Engineer: The target is bacterial 7,8-dihydroneopterin aldolase: MDKVYVEGMRFYGYHGAFQEETKLGQRFYADVVMEIDTEQAGNTDDLDDTVNYAEVYEAAKEVLEGEPVKLVETLTARTASLILERFAIVDAVTVKVKKPDPPIPGHYDGVAVEIRRERGFEKK

The starting nanobody, numbered sequentially, is: EVQLVESGGGVVQPGRSLRLSCAASGFTFSDHFMHWVRQAPGKGLEWIGWIFLADWTKYNPSLKSLVTISRDDSTNTLYLQMNSLRAEDTAIYYCARADTSGRRAELAYWGKGTLVTVSS

Here is the predicted structure of the unmutated complex.
Amino acid sequence: MDKVYVEGMRFYGYHGAFQEETKLGQRFYADVVMEIDTEQAGNTDDLDDTVNYAEVYEAAKEVLEGEPVKLVETLTARTASLILERFAIVDAVTVKVKKPDPPIPGHYDGVAVEIRRERGFEKK
Amino acid sequence: EVQLVESGGGVVQPGRSLRLSCAASGFTFSDHFMHWVRQAPGKGLEWIGWIFLADWTKYNPSLKSLVTISRDDSTNTLYLQMNSLRAEDTAIYYCARADTSGRRAELAYWGKGTLVTVSS
Repeated sequence: MDKVYVEGMRFYGYHGAFQEETKLGQRFYADVVMEIDTEQAGNTDDLDDTVNYAEVYEAAKEVLEGEPVKLVETLTARTASLILERFAIVDAVTVKVKKPDPPIPGHYDGVAVEIRRERGFEKK
Repeated sequence: EVQLVESGGGVVQPGRSLRLSCAASGFTFSDHFMHWVRQAPGKGLEWIGWIFLADWTKYNPSLKSLVTISRDDSTNTLYLQMNSLRAEDTAIYYCARADTSGRRAELAYWGKGTLVTVSS
């Protein structure tokens, strides 16, 4: 399956379980990978045959700069759900949300959650 | 098959409140964004808002102060609470769900609508 990437999106938000996070905020990074059949867009050169990258960015922004939630898992899952809702051409989406500077002592490059969701996730 | 059935419409006086219901069947209700849309006489469709899960809503900014969307997944029911109704809120109110099987997501599953008339 062909993939379309919107990577390195940077947001500022007030998500988290700690008072420092909800009061002061912090940076959040997001990467989105969409599994899309690109054959028709490559043949037609038509914007309507592919995903609009600016709209994907705005969907991520709505979640990452929206009302605060406690968990990165929630941010990641909500972004995935919203992308699948808005962009019917996307067969599956992988979203990774990272806190590069969490207020937790240690020597690491941050913490992240990655979730893949497929369209038509019905129990059968 | 997907079915959406609205109820609770009728004639109400200006300034009153009204709660509309949408009964859903034929799909796993809790897994889907649900939308409310209205159409005033002689006008186009106006999106009211959506809800996903019990706690994540988004509203048309022009209507945000007038409406509240909620859902009860145990009864497969979507609700629209409208307050301080005005004559311009007279419309057919629809609940809707996207069909994501095509190229672009569209609100493809609609109820028949319920008419709300705000009149003295």

Analyst: Every structure here, like every gain, loss or tie, is a computational estimate rather than a measurement.

Engineer: With the starting nanobody as the template, what does p.Trp56Lys + p.Lys58Asn do?

Analyst: It ranks far lower. In the template's CDR2, Trp56 rests against target Val63, Arg78 and Leu82, while Lys58 forms a salt bridge with target Glu62. The variant has no reliable pose, but losing both a broad ring and a charge pair is a plausible cause.

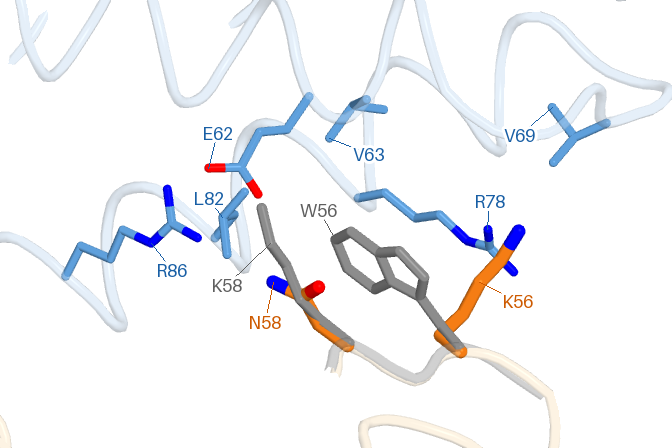
p.Trp56Lys + p.Lys58Asn is overlaid on the template's pose near target Glu62, Arg78 and Leu82, with old side chains gray, new ones orange and target residues blue. Only one of the repeated predictions is pictured each time, with dashes for its possible hydrogen bonds; the text counts only contacts that most of the models share.

Engineer: And p.Phe33His + p.Thr100Tyr?

Analyst: This scores far below the template. Binder Phe33, in CDR1, lies against the target's helical Ser81, Leu82 and Glu85, and Thr100, in CDR3, hydrogen-bonds to target Arg119. The new contacts are uncertain. Polar histidine may suit that helix poorly, though either change could be responsible.

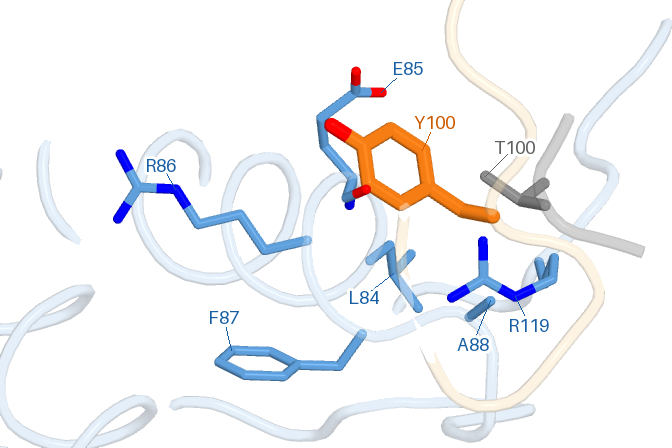
p.Thr100Tyr is overlaid near target Glu85, Ala88 and Arg119.

Engineer: What about p.Thr100Pro + p.Gly102Arg?

Analyst: The predicted effect is negative. Proline lacks the hydroxyl that threonine can offer target Arg119, and binder Gly102 only grazes target Ala88 and Ile89. Both changes could restrict CDR3's shape, although the variant cannot be placed confidently.

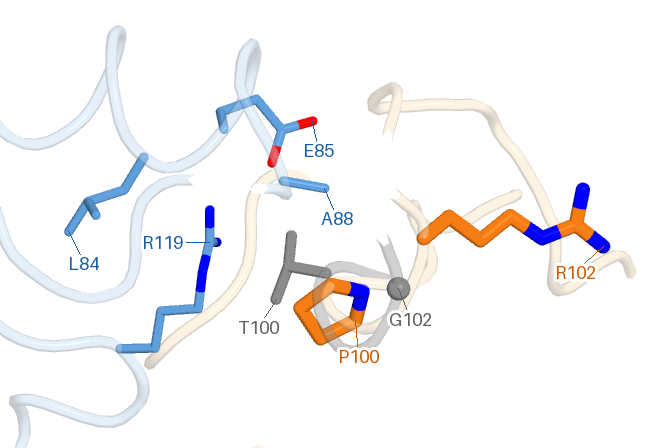
p.Thr100Pro + p.Gly102Arg appears with target Ala88 and Arg119.

Engineer: How does p.Lys58Tyr + p.Gly102Phe fare?

Analyst: It is expected to be a much weaker binder, with no dependable pose. Tyrosine cannot keep lysine's salt bridge to target Glu62, and phenylalanine may be too bulky where glycine skims the target.

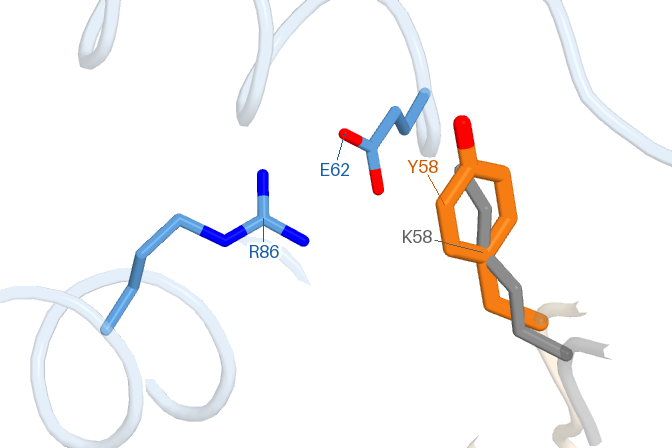
p.Lys58Tyr appears with target Glu62 and Arg86.

Engineer: What happens with p.Asp31Pro + p.Phe33Leu + p.Arg104Phe?

Analyst: The design ranks lower. In the template, Asp31 brushes target Phe121, and Arg104 brushes target Asp48, Glu55 and Ala88. Binder Phe33 has firmer contacts to lose, which makes its ring a suspect, but the new arrangement is unresolved.

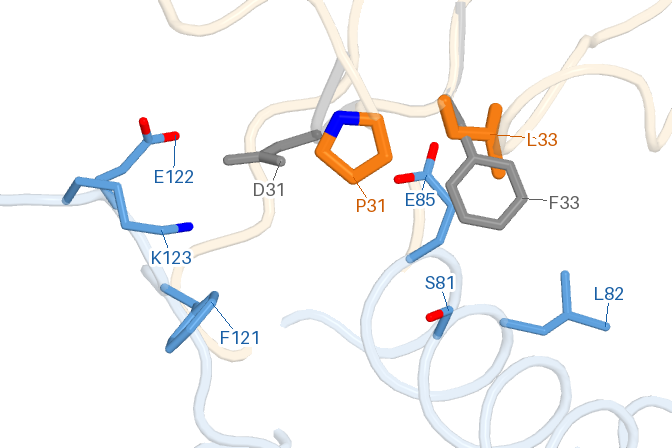
p.Asp31Pro + p.Phe33Leu is overlaid near target Leu82, Glu85 and Phe121.

Engineer: And p.His32Lys + p.Trp56Gln?

Analyst: The predicted effect is strongly negative, and the pose is uncertain. Binder His32 has no stable target contact, so the likelier cost is replacing tryptophan with a smaller, polar side chain beside the target's hydrophobic Val63 and Leu82.

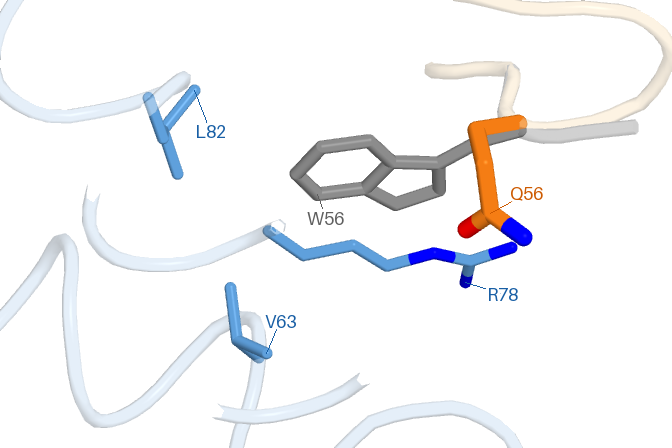
p.Trp56Gln is overlaid near target Val63, Arg78 and Leu82.

Engineer: Where does p.Phe52Leu + p.Thr100Tyr land?

Analyst: It ranks about level, so the template stays. Leucine only grazes target Ser81, where phenylalanine sits snugly. Tyrosine trades the hydrogen bond to target Arg119 for one to Glu85, and lies against Glu85, Ala88, Arg119 and Glu122. Binder Arg97 gains a salt bridge to target Glu122, while binder Trp50 leaves target Leu82. Gains and losses may cancel. Since tyrosine is tolerated here, p.Phe33His looks the likelier cause of their earlier joint drop.

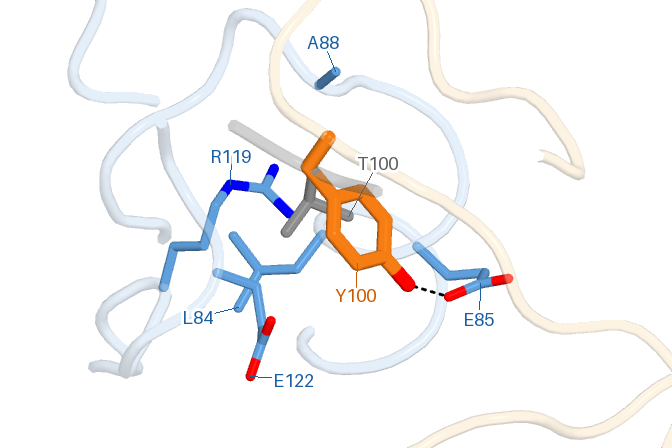
p.Thr100Tyr appears with target Glu85, Arg119 and Glu122.

Engineer: What about p.Trp56Glu + p.Arg103Trp?

Analyst: That scores far below the template. Binder Arg103 pairs with target Asp49, hydrogen-bonds to Gln40 and makes a backbone hydrogen bond with Ile89. Tryptophan cannot supply its charge, and glutamate at binder position 56 would bring an acid to partly hydrophobic surface. Both explanations are inferences, as no trustworthy pose emerges.

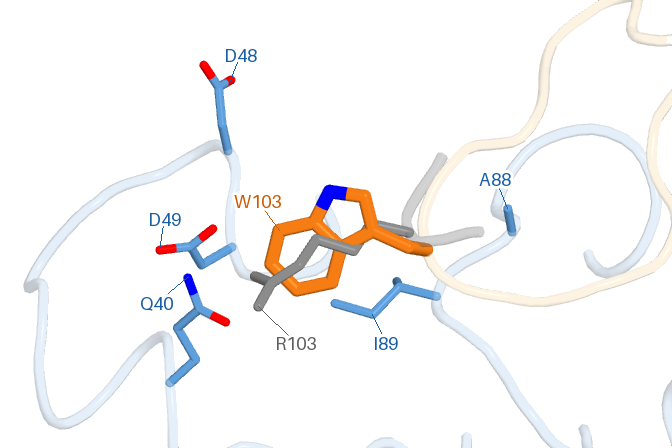
p.Arg103Trp is overlaid near target Gln40, Asp49 and Ile89.

Engineer: How about p.Thr57Ala + p.Ala98Val + p.Tyr109Phe?

Analyst: This design ranks higher and becomes the template. Binder Val98 presses against target Glu85, which alanine hardly reaches, while positions 57 and 109 make no steady contact before or after. Binder Arg97 gains the bridge to target Glu122, though Trp50 loses target Leu82 and Arg103 loses its backbone bond to target Ile89. Valine may fill a small gap, but its share cannot be separated.

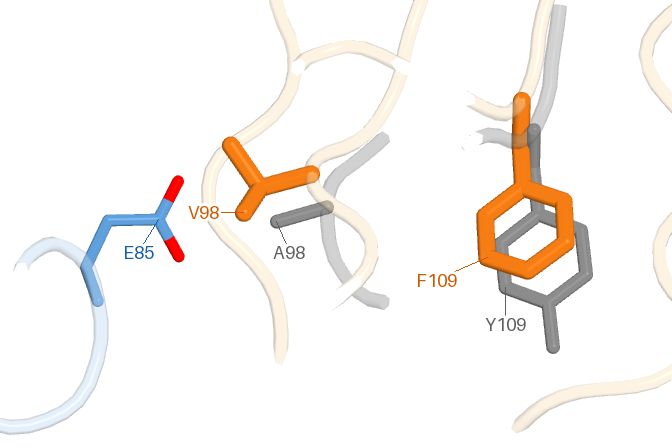
p.Ala98Val + p.Tyr109Phe appears with target Glu85.

Engineer: What does p.Phe33Leu + p.Trp56Gln do?

Analyst: A much weaker binder is expected. Both original rings touch target Leu82, so replacing them together probably strips away much of the cover over that helix. Where the replacements sit is unclear.

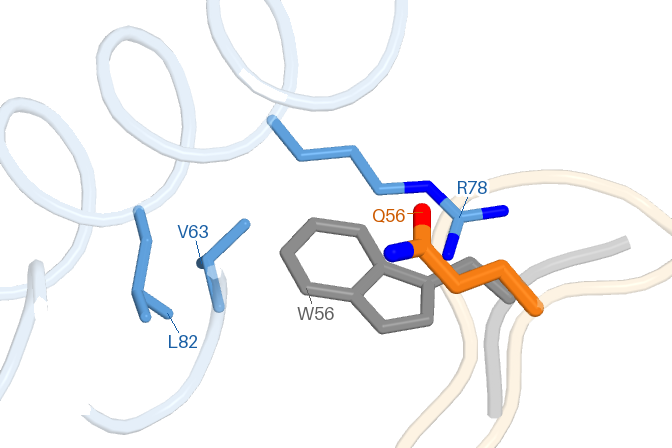
p.Trp56Gln is overlaid beside target Val63, Arg78 and Leu82.

Engineer: And p.Leu53Asp + p.Thr100Tyr?

Analyst: It scores above the template and replaces it. Binder Leu53 has no steady contact, whereas aspartate lightly touches target Arg78, whose positive charge may favor it. Tyrosine keeps threonine's packing against target Ala88 and Arg119, adds Glu85, and moves the hydrogen bond from Arg119 to Glu85. Binder Asp55 gains a backbone hydrogen bond to target Arg78, and Trp56 loses target Leu82. Neither change can take sole credit.

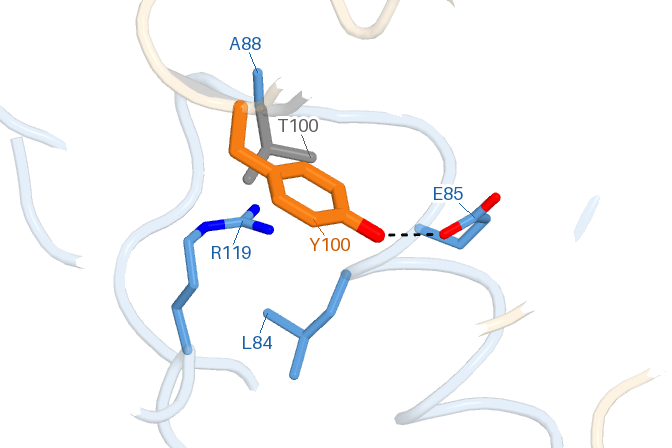
p.Thr100Tyr appears with target Glu85, Ala88 and Arg119.

Engineer: How does p.Asp31Met + p.Phe33Lys + p.Val98Arg compare?

Analyst: It ranks far lower and has no convincing pose. In the template, Asp31 rests on target Phe121, while Phe33 and Val98 both lean on target Glu85. Positive charges might seem suited to that glutamate, but close nonpolar packing may matter more.

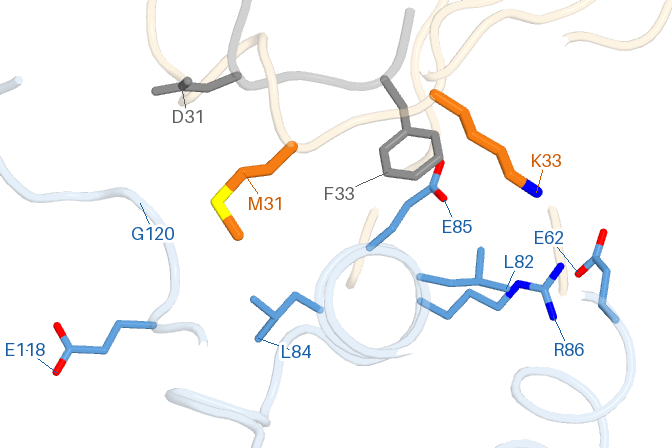
p.Asp31Met + p.Phe33Lys appears with target Leu82, Glu85 and Glu118.

Engineer: What about p.Phe33Val + p.Gly102Asp?

Analyst: The predicted effect is sharply negative. Valine is probably too short to span target Ser81, Leu82 and Glu85 as phenylalanine does, and aspartate adds charge where glycine skims target Ala88. The new contacts remain undetermined.

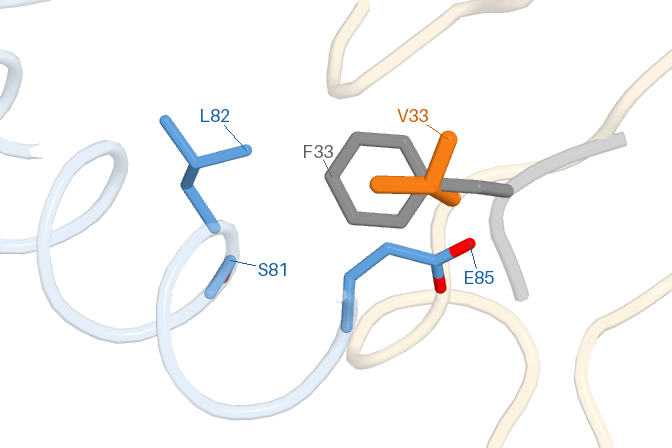
p.Phe33Val appears with target Ser81, Leu82 and Glu85.

Engineer: And p.Phe33Pro + p.Asp55Arg + p.Tyr100Leu?

Analyst: This scores far below the template, without a settled pose. It removes two rings from target Glu85, along with tyrosine's hydrogen bond. Arginine at binder position 55 may also repel target Arg78, the aspartate's partner.

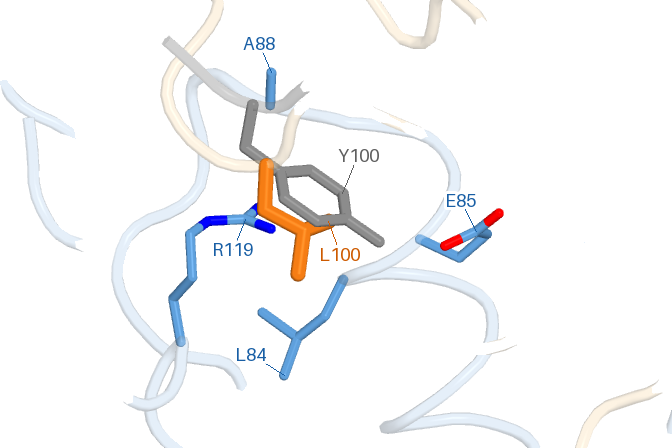
p.Tyr100Leu is overlaid near target Glu85, Ala88 and Arg119.

Engineer: What comes of p.Arg103Gln + p.Ala105Val?

Analyst: It is expected to be a far weaker binder. The template's Arg103 forms salt bridges with target Asp46 and Asp49, which neutral glutamine cannot do. Binder Ala105 fits against target Arg86, where valine might be crowded, but no reliable pose confirms this.

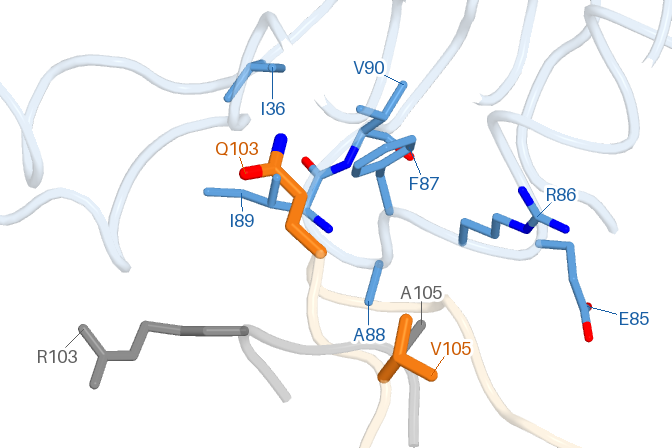
p.Arg103Gln + p.Ala105Val is overlaid near target Arg86, Ala88 and Ile89.

Engineer: How about p.Phe33His + p.Arg97Ser + p.Arg103Gln?

Analyst: The design ranks much lower, and its placement is uncertain. It gives up the charges that pair with target Glu122, Asp46 and Asp49, and makes the ring facing Leu82 more polar. Any of these could contribute.

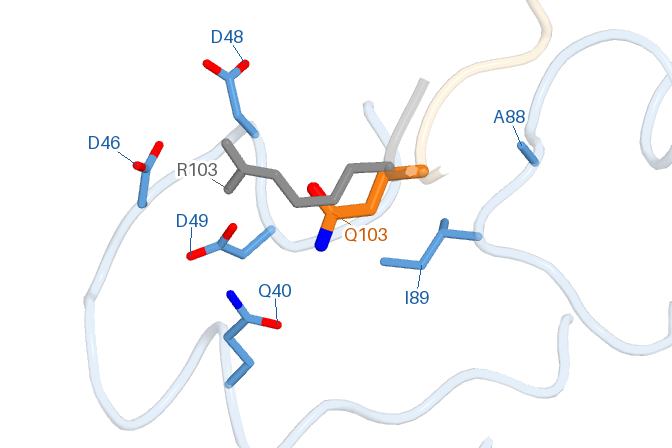
p.Arg103Gln appears with target Gln40, Asp46 and Asp49.

Engineer: What does p.Tyr100Thr + p.Ala108Gly do?

Analyst: The predicted effect is positive, making this the template. Threonine gives up tyrosine's contacts with target Glu85, keeps the packing against Ala88 and Arg119, and restores the hydrogen bond to Arg119. Binder position 108 has no steady contact either way. Glycine might ease CDR3's shape, but the contacts do not explain the gain.

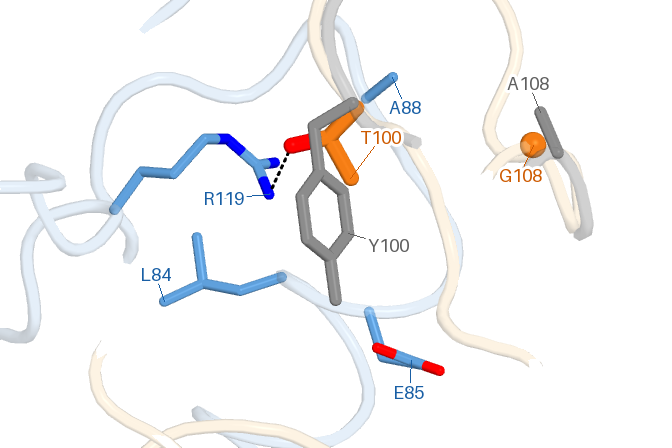
p.Tyr100Thr + p.Ala108Gly appears with target Glu85, Ala88 and Arg119.

Engineer: And p.Phe27Ile + p.Phe33Pro?

Analyst: It scores far below the template, with no credible pose. Binder Phe27 has no lasting target contact, though it may support CDR1. Proline removes the ring lying on target Ser81, Leu82 and Glu85, and could distort the binder's backbone.

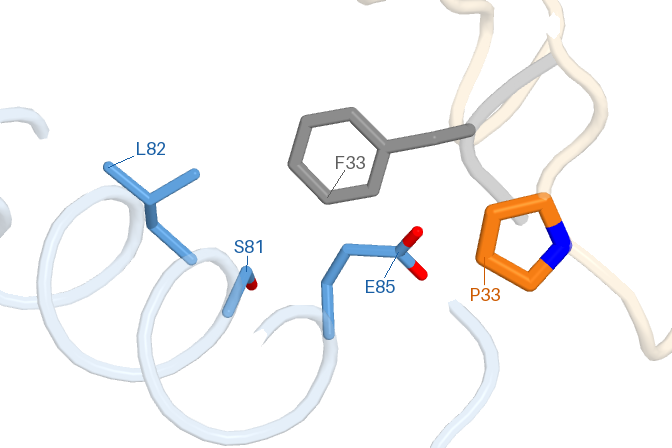
p.Phe33Pro appears with target Ser81, Leu82 and Glu85.

Engineer: Which design is best overall?

Analyst: The one carrying p.Leu53Asp + p.Thr57Ala + p.Ala98Val + p.Ala108Gly + p.Tyr109Phe ranks far higher than the start and has a confident predicted interface: EVQLVESGGGVVQPGRSLRLSCAASGFTFSDHFMHWVRQAPGKGLEWIGWIFDADWAKYNPSLKSLVTISRDDSTNTLYLQMNSLRAEDTAIYYCARVDTSGRRAELGFWGKGTLVTVSS

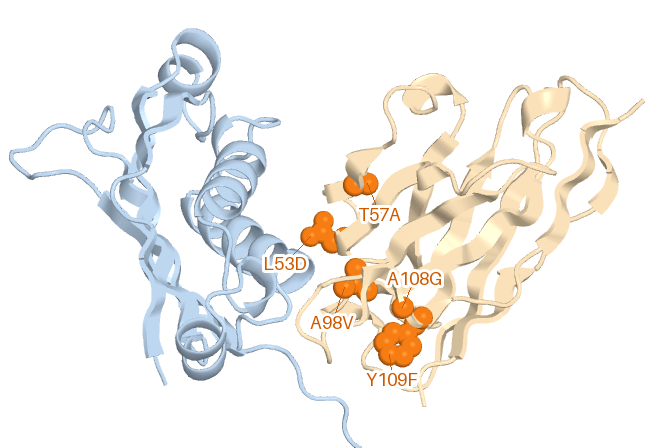
The final complex shows the target in pale blue and the binder in pale orange, with side chains that differ from the start as orange spheres.

Engineer: What does this target want from a binder?

Analyst: The predictions favor aromatic rings at binder positions 33 and 56, covering target Arg78, Ser81, Leu82 and Glu85. Binder Phe52 adds packing on target Ser81, while Val98 and hydrogen-bonding His35 meet target Glu85. Threonine or tyrosine at binder position 100 suits target Ala88 and Arg119, and small Ala105 fits against target Arg86.

Around that core, they favor complementary charges: binder aspartates near target Arg78, and binder Lys58, Arg97 and Arg104 opposite target Glu62, Glu122 and Asp48, respectively. Binder Arg103 also seems worth keeping, although it is not among the final design's main contacts.

They disfavor replacing binder Phe33 or Trp56, enlarging Gly102, or removing those positive charges. Since every design combines changes, each single-position preference remains an inference.